The binder covered a patch of strands and adjoining loops on a META domain-containing protein from Stappiaceae, a surface where hydrophobic side chains lay among polar and charged ones. All structures and binding effects described here were inferred by computation, and none was measured.

Target sequence: MRKYVRLRWLMSACLVSALGAFSSAPADAQDAEVPLDLLGNWKAETIDGTPVAADVVTLLEFEEAGTVDGNGGCNQIFGPLRTEGRNIRIGPLSVTRKACPPDVLNQEKAFLKALNATRDFKKLPAEGALLLLDGQGTEVGRFVYAD

Starting minibinder, 67 residues: DNMTIFQGPLSDIDFQMHKITYKAILAVQKKIKDNGDDDDNEDLKILLKMLQTFSKELLDYVEKQNQ

Predicted starting complex, target first:
């Protein structure tokens, strides 16, 4: 009796898991092991080689659970962080729809584009800096620890 | 895909609901995985299905509003 109940539940869980598999990868916990040196709150200094405007604060937070939280200078952003070893993928990102000056929104757009292009990261411990890199190893963002 | 698709804009309340729901899904999935094949996971699996359904309905609603 216990065997049949567990098997029936496993088969029912398979049907639910099939629906869940459409919505999420079955290896999310395995793929979501976020490197410890990536974790934390980060403030952008440059985006694609361009300094962030002095009056704009652009923030990222990488969390152990496999999420990205942040602000692009105007809008809040949120989405999945997928990892395979030290290779990373950010998004798709949900974004709020606040109105801001065009220059701020243009910088935010460049930031979101840089996040979308990110495939790897590098820490510079002496500088307290985090670099996000594209698939060619090109720096697409430079960050420091946020207070 | 080499480029991750940017999700469309959300109102502030829809954004917060999506974020909270997504983090809850991840936490419940982690708890289920940490427990292994345990009978105690039955309630967590029901909760996970409810959260995943709500998340899908929320995103479908948002997508329709953006069309």

The binder's first helix lay across the patch. Its Phe15 sat among target residues 76–78 and 94–96, its His18, Lys19, Tyr22 and Lys23 surrounded target Phe78, and the lysines formed salt bridges with nearby target acids. A short strand and loop near the binder's N-terminus reached the target's Pro92–Arg97 stretch, Leu112 and Asn116. Each variant was made by swapping binder residues in the working design, meaning the best so far, and was compared with it.

The first variant, T4N with Q29S, scored about level with the start, which remained the working design. Thr4 had hydrogen-bonded to target Asn116 and rested against it, whereas Asn4 found no lasting partner. The binder shifted, and its Phe6 left target Val95 and Leu112. Position 29 stayed off the interface. The Asn116 contact therefore seemed dispensable.

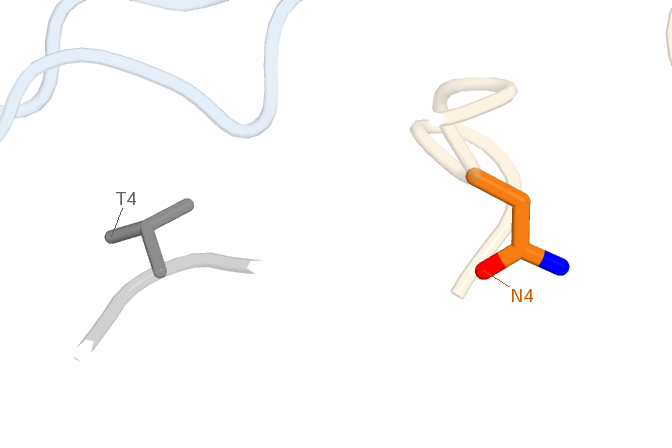
T4N, with the old binder overlaid on the new pose, the old side chain gray and the new one orange; target residues, blue in other close-ups, were too distant to draw. Dashes in these pictures mark polar contacts in a single prediction; the text follows the consensus of the predictions, so the two can differ.

D1G with D12S left computed binding essentially unchanged and was set aside. Asp1 had only grazed target Arg89 and Arg119, so glycine gave up little. Ser12 brushed target Thr96 as the aspartate had. Neither negative charge appeared important.

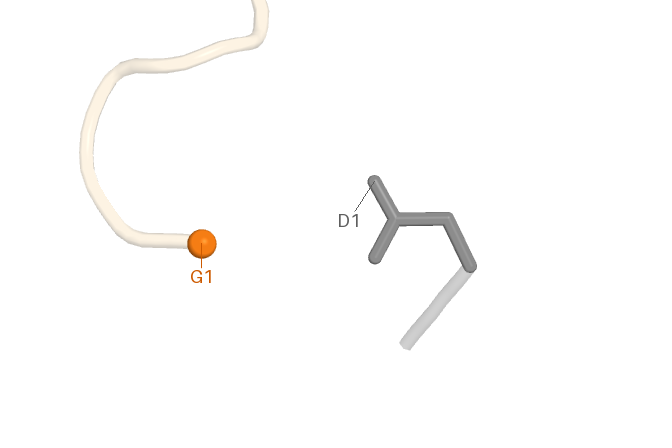
D1G, with the old binder overlaid on the new pose and no target residue in range.

K33Q with D37I tied with the working design in the prediction and was not kept. Position 33 lost a faint touch on target Ala29, and position 37 never engaged the target. As the pose moved, binder Ile5 met target Pro80, while binder Phe6 exchanged packing on target Val95 and Leu112 for a backbone hydrogen bond to Ser94, possibly an even trade.

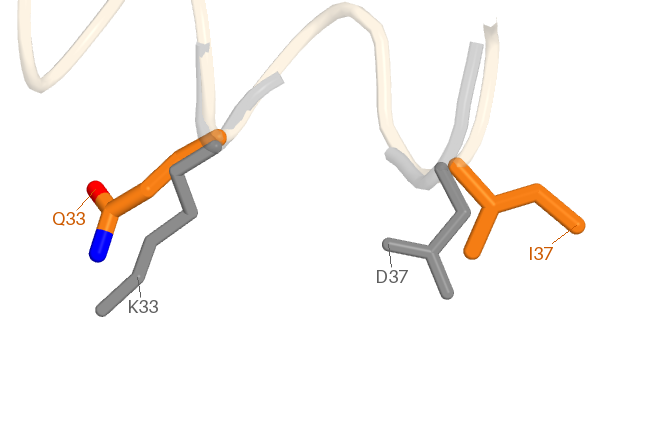
K33Q and D37I, with the old binder overlaid on the new pose.

Next came N2Y with Q7M, which scored about the same and was dropped. Tyr2 lost the asparagine's marginal contacts with target Asn116 and Arg119. Met7 still leaned on target Pro92 but lacked the backbone hydrogen bond to Leu93, and binder Phe6 slipped off target Leu112. These losses carried no evident cost.

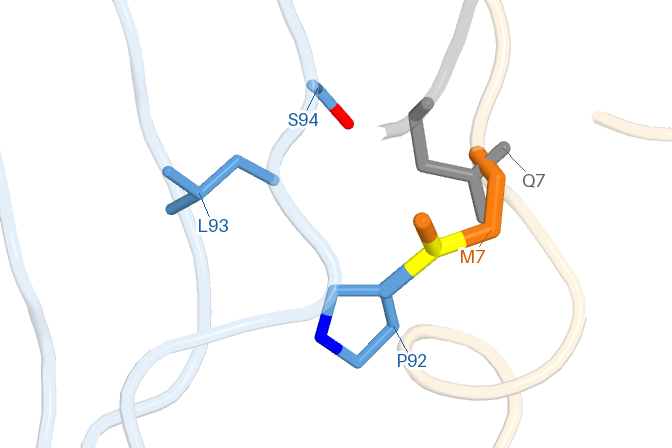
Q7M beside target Pro92, Leu93 and Ser94.

With Q7Y and Q52T, computed binding held steady, and the starting design stayed in place. In the binder's loop, Tyr7 preserved the contacts with target Pro92 and Leu93 and added a backbone hydrogen bond to Val95. Position 52, in the second helix, had no stable target partner. The contacts did not explain why the added bond brought no gain.

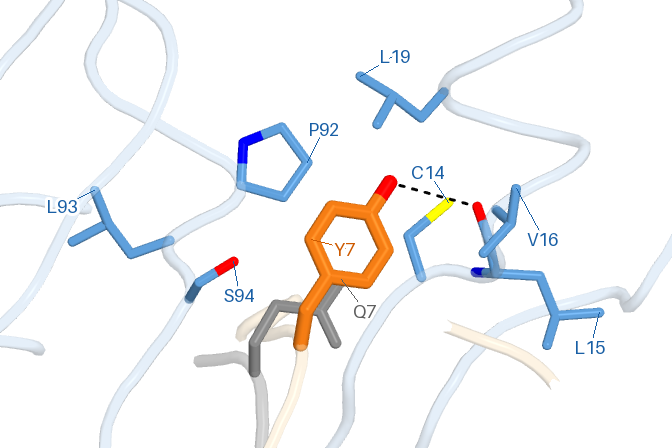
Q7Y, overlaid in the new pose, with target residues including Pro92, Leu93 and Ser94.

D12E with M17I came out ahead in the prediction and became the working design. Both swaps lay in the first helix. Glu12 only skimmed target Thr96, like Asp12, and neither residue at position 17 held on to the target. The contacts offered no explanation, and neither swap could be credited alone.

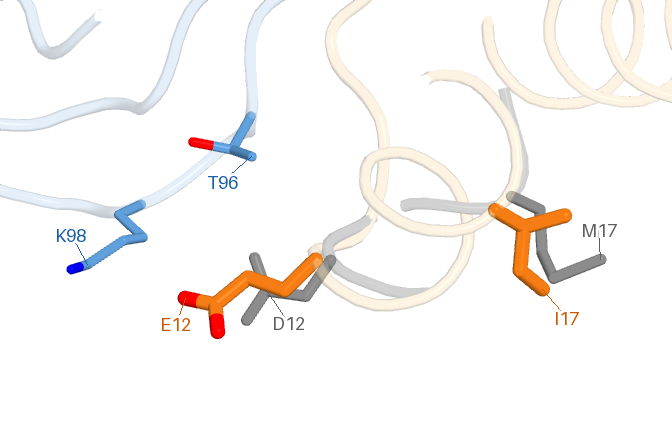
D12E and M17I with target Thr96 and Lys98.

P9V with T53N scored below the new working design and was discarded. Pro9 had packed against target Arg97 and made a backbone hydrogen bond to it; Val9 did neither. Binder Gln7 also came away from target Pro92 and Leu93, and binder Phe6 from target Leu112. Because position 53 was off the interface, a plausible reading was that proline's rigid ring had held this loop in register.

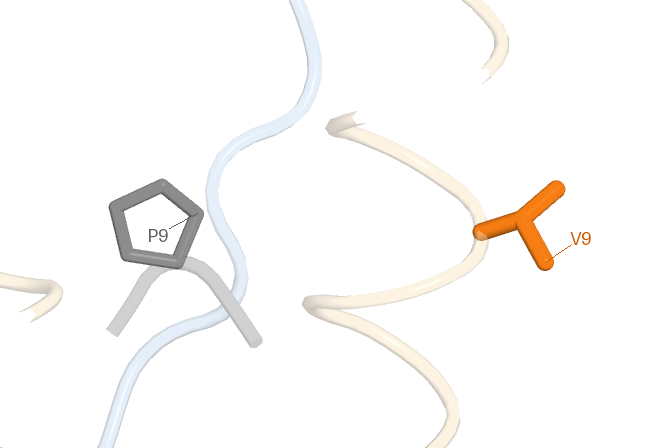
P9V, with the old binder overlaid on the new pose.

K19Y with N66D sent computed binding sharply down, and the pair was rejected. Tyr19 still lay against target Phe78, but offered target Asp69 a neutral hydrogen bond and packing where lysine had made a salt bridge. Binder Lys23 lost its hold on both of those residues, and binder Tyr22 left target Pro26. Asp66 gained a salt bridge to target Arg97, which apparently could not offset the disturbance along the helix.

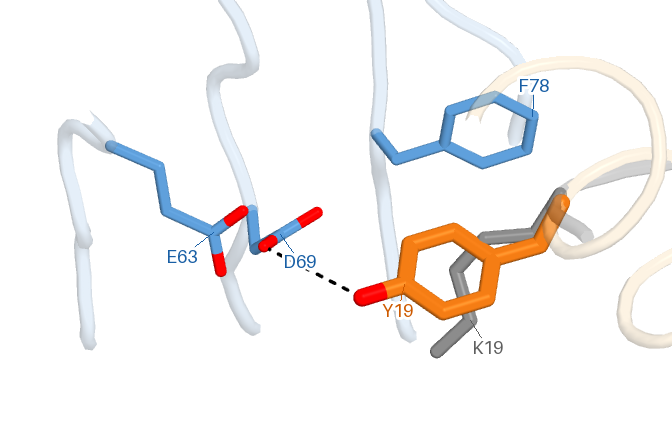
K19Y, overlaid in the new pose, with target Glu63, Asp69 and Phe78.

M3I with L10G scored far above the working design, and both swaps were carried forward. Met3 had scarcely reached target Asn116, whereas Ile3 settled against the hydrophobic target residues Val95 and Leu112. Leu10 had packed against target Ser94 and paired its backbone with Val95 and Arg97; Gly10 merely brushed target Arg6.

The binder's strand now sat in a different register. Its Thr4 formed backbone hydrogen bonds with target Leu93 and Val95, and its Ile5 met target Arg97, while its Phe6 left target Leu112 and its Gln7 left target Pro92 and Leu93. Isoleucine, which favors strands, may have anchored this arrangement as the flexible glycine released the old one, but the swaps were not tested separately.

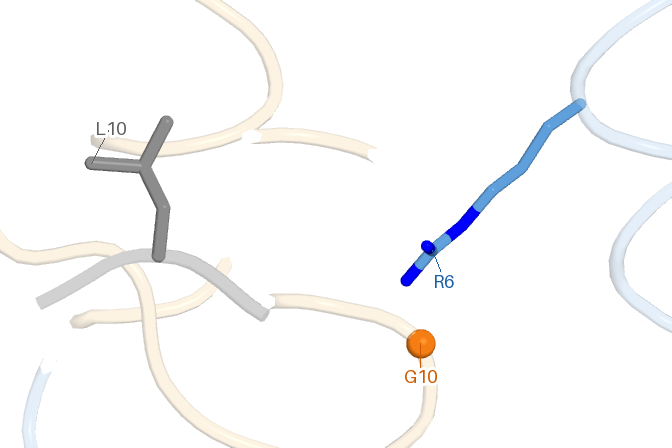
L10G, overlaid in the new pose, with target Arg6.

K19T with Q29L fell far behind in the prediction and was abandoned. The binder could not be placed reliably, so its new contacts were unknown. Gln29 had been off the interface, while Lys19 had bridged to target Asp69 and lain across Phe78. Threonine is short and uncharged, which made K19T the likelier cause.

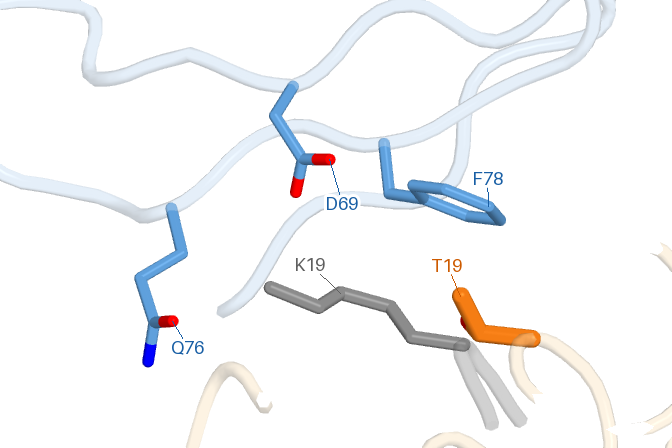
K19T, with the variant laid onto the earlier pose near target Asp69, Gln76 and Phe78.

E12L with Q29N made no clear difference to computed binding and was not retained. Leu12 packed against target Thr96, where Glu12 had only grazed target Lys98, and position 29 again had no partner. Binder Asp14 lost a salt bridge to target Arg6, perhaps cancelling any benefit of the new packing.

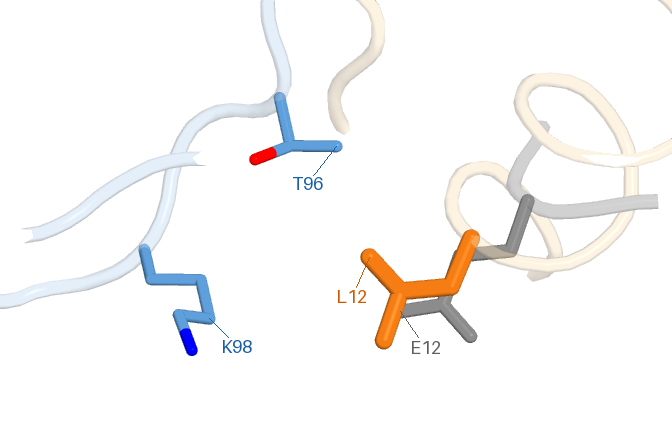
E12L between target Thr96 and Lys98.

For N2H with K33D, computed binding went up, and this variant became the working design. His2 touched target Pro92 and Leu93 as lightly as Asn2 had, and position 33 made no persistent contact with either charge. The pose shifted, but the direct contacts did not account for the gain.

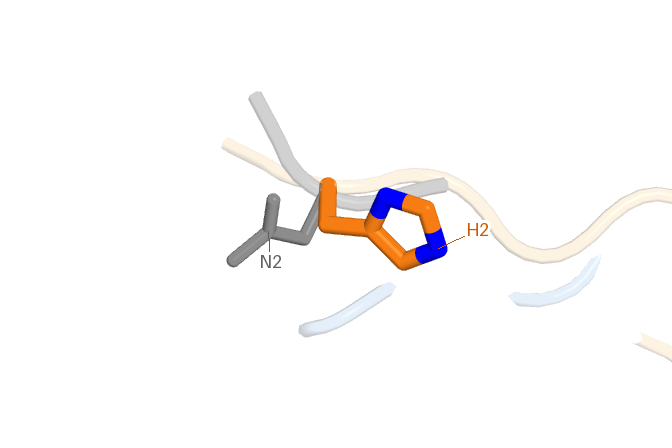
N2H, with the old binder overlaid on the new pose.

F6M with E12Q scored far below the working design and was dropped. Phe6 had rested on target Ser94 and paired its backbone with Val95 and Arg97. Met6 kept the bond to target Val95 and packed there, but lost Ser94 and Arg97. Binder Phe15 also lost target Val95, although binder His2 gained a backbone bond to target Leu93. Gln12 made only glancing contacts, so suspicion fell on the missing aromatic ring.

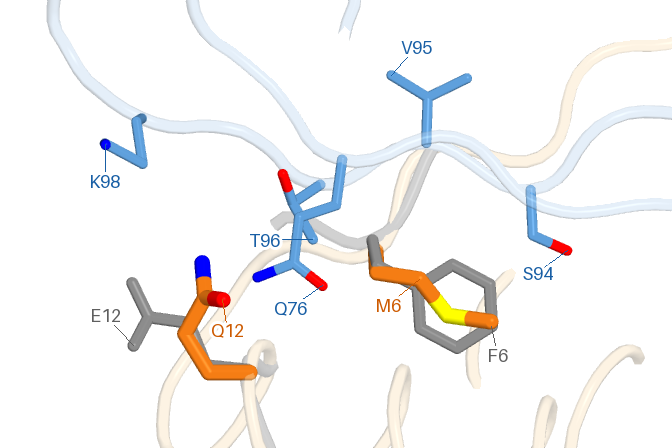
F6M and E12Q, overlaid in the new pose, with target Gln76, Ser94, Val95, Thr96 and Lys98.

The variant carrying T4V and L59Q came out behind in the prediction and was not kept. Val4 preserved the backbone bonds to target Leu93 and Val95, and Gln59 lost only a slight touch on target Ser94. So small a change in contacts left the drop unexplained. Losing the threonine hydroxyl or putting a polar residue into the second helix may have unsettled the binder itself.

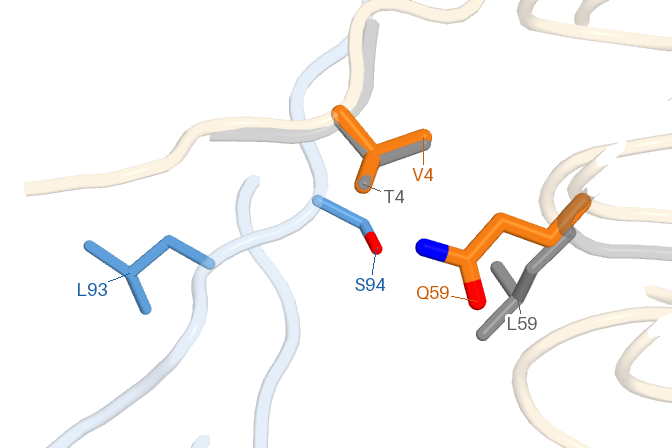
T4V and L59Q with target Leu93 and Ser94.

Computed binding went down steeply with I3L and F6A, leaving the working design as it was. Ile3 had nestled among target Leu93, Val95 and Leu112, but Leu3 lay on target Pro92 in a different pose. Ala6 packed and hydrogen-bonded at target Leu93, away from the phenylalanine's place at Ser94, Val95 and Arg97. Removing a beta-branched residue and a large ring together seemed to cost the strand its register.

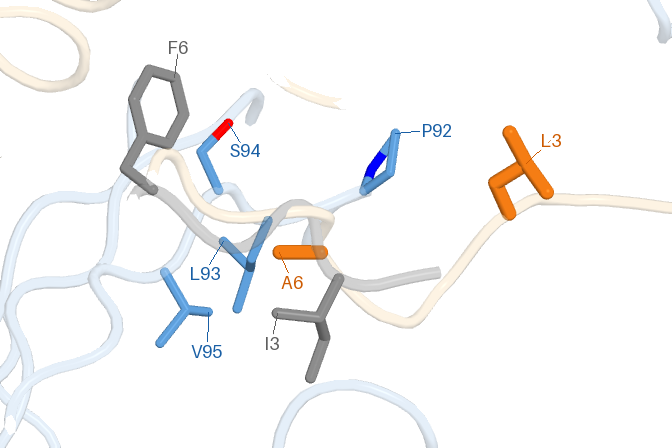
I3L and F6A, overlaid in the new pose, with target Pro92, Leu93, Ser94 and Val95.

F15R with Q16A finished far behind in the prediction and was rejected. Phe15 had spanned target Gln76, Ile77, Phe78, Ser94, Val95 and Thr96. Arg15 kept only Gln76 from that set and formed a salt bridge with target Asp69, which binder Lys23 lost. Ala16 gave up the hydrogen bond to target Gln76, and binder His18 lost its bond to target Ser94. New packing by binder Thr4 and Leu26 apparently could not replace the ring and these polar links.

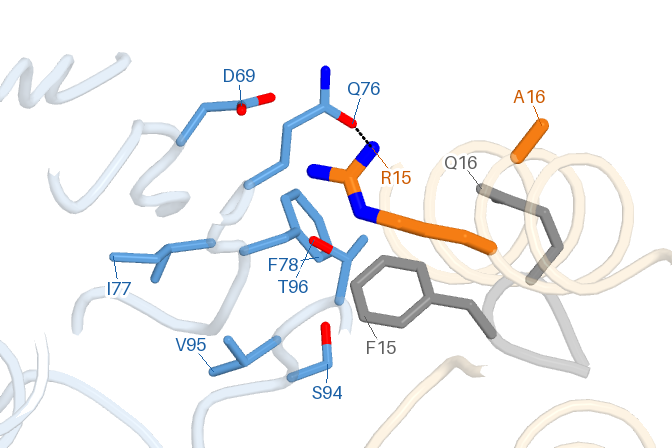
F15R and Q16A with target Asp69, Gln76 to Phe78, and Ser94 to Thr96.

I5N with F15E scored far below the working design and was discarded. No trustworthy pose emerged. Ile5 had lain along target Arg97, and Phe15 had covered the site between the target's strands. A carboxylate there would probably be costly to shield from water, though the loss of Ile5 may have contributed.

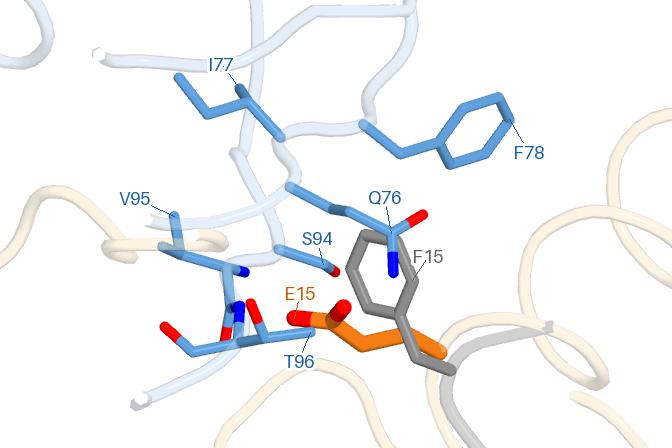
F15E, with the variant laid onto the earlier pose near target Gln76 to Phe78 and Ser94 to Thr96.

F6Y with L58I came out even in the prediction and was not adopted. Tyr6 retained the packing on target Ser94 and the backbone bonds to Val95 and Arg97, and also leaned on Val95. Ile58 newly reached target Tyr4, while binder His18 lost its hydrogen bond to target Ser94. Set beside the methionine and alanine variants, this suggested that either aromatic ring suited position 6.

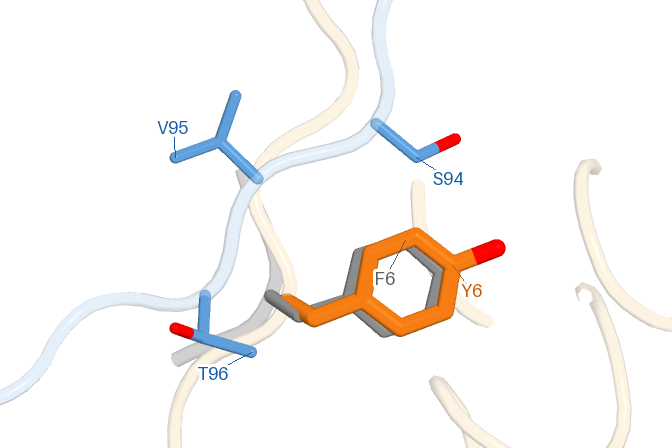
F6Y with target Ser94, Val95 and Thr96.

The best design overall carried N2H, M3I, L10G, D12E, M17I and K33D. It scored far above the start, and its interface was predicted with confidence.

Final sequence: DHITIFQGPGSEIDFQIHKITYKAILAVQKKIDDNGDDDDNEDLKILLKMLQTFSKELLDYVEKQNQ

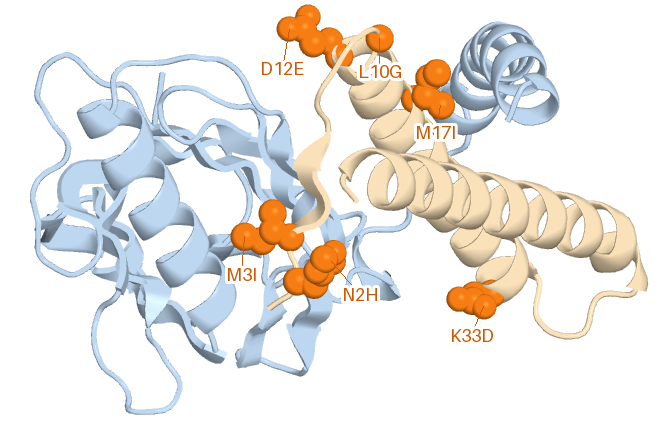
The whole final complex, with the target pale blue, the binder pale orange and side chains that differ from the start as orange spheres.

The predictions favored a binder that paired a short strand with the target's Leu93–Arg97 stretch and laid a helix over target Phe78. In the strand, they favored isoleucine at position 3 against target Leu93, Val95 and Leu112, backbone pairing through positions 4 and 6, and phenylalanine or tyrosine at position 6 over target Ser94. Binder Ile5 and Gln7 contacted target Arg97, and glycine at position 10 accompanied this register.

In the helix, they favored phenylalanine at position 15 and lysine at position 19, whose long chain could cover target Phe78 while its charge met Asp69. Binder Lys23 bridged to target Glu63 and Asp69, binder Gln16 and His18 hydrogen-bonded to target Gln76 and Ser94 respectively, and binder Tyr22 and Leu26 added packing, though none of these was tested alone.

The predictions disfavored variants with a charge at position 15, a replacement for Lys19 or a nonaromatic residue at position 6, even when new salt bridges or hydrogen bonds appeared. Because swaps always came in pairs, these preferences remained inferences, but they pointed toward preserving the aromatic anchors, the lysines facing the target's acids and the register of the strand.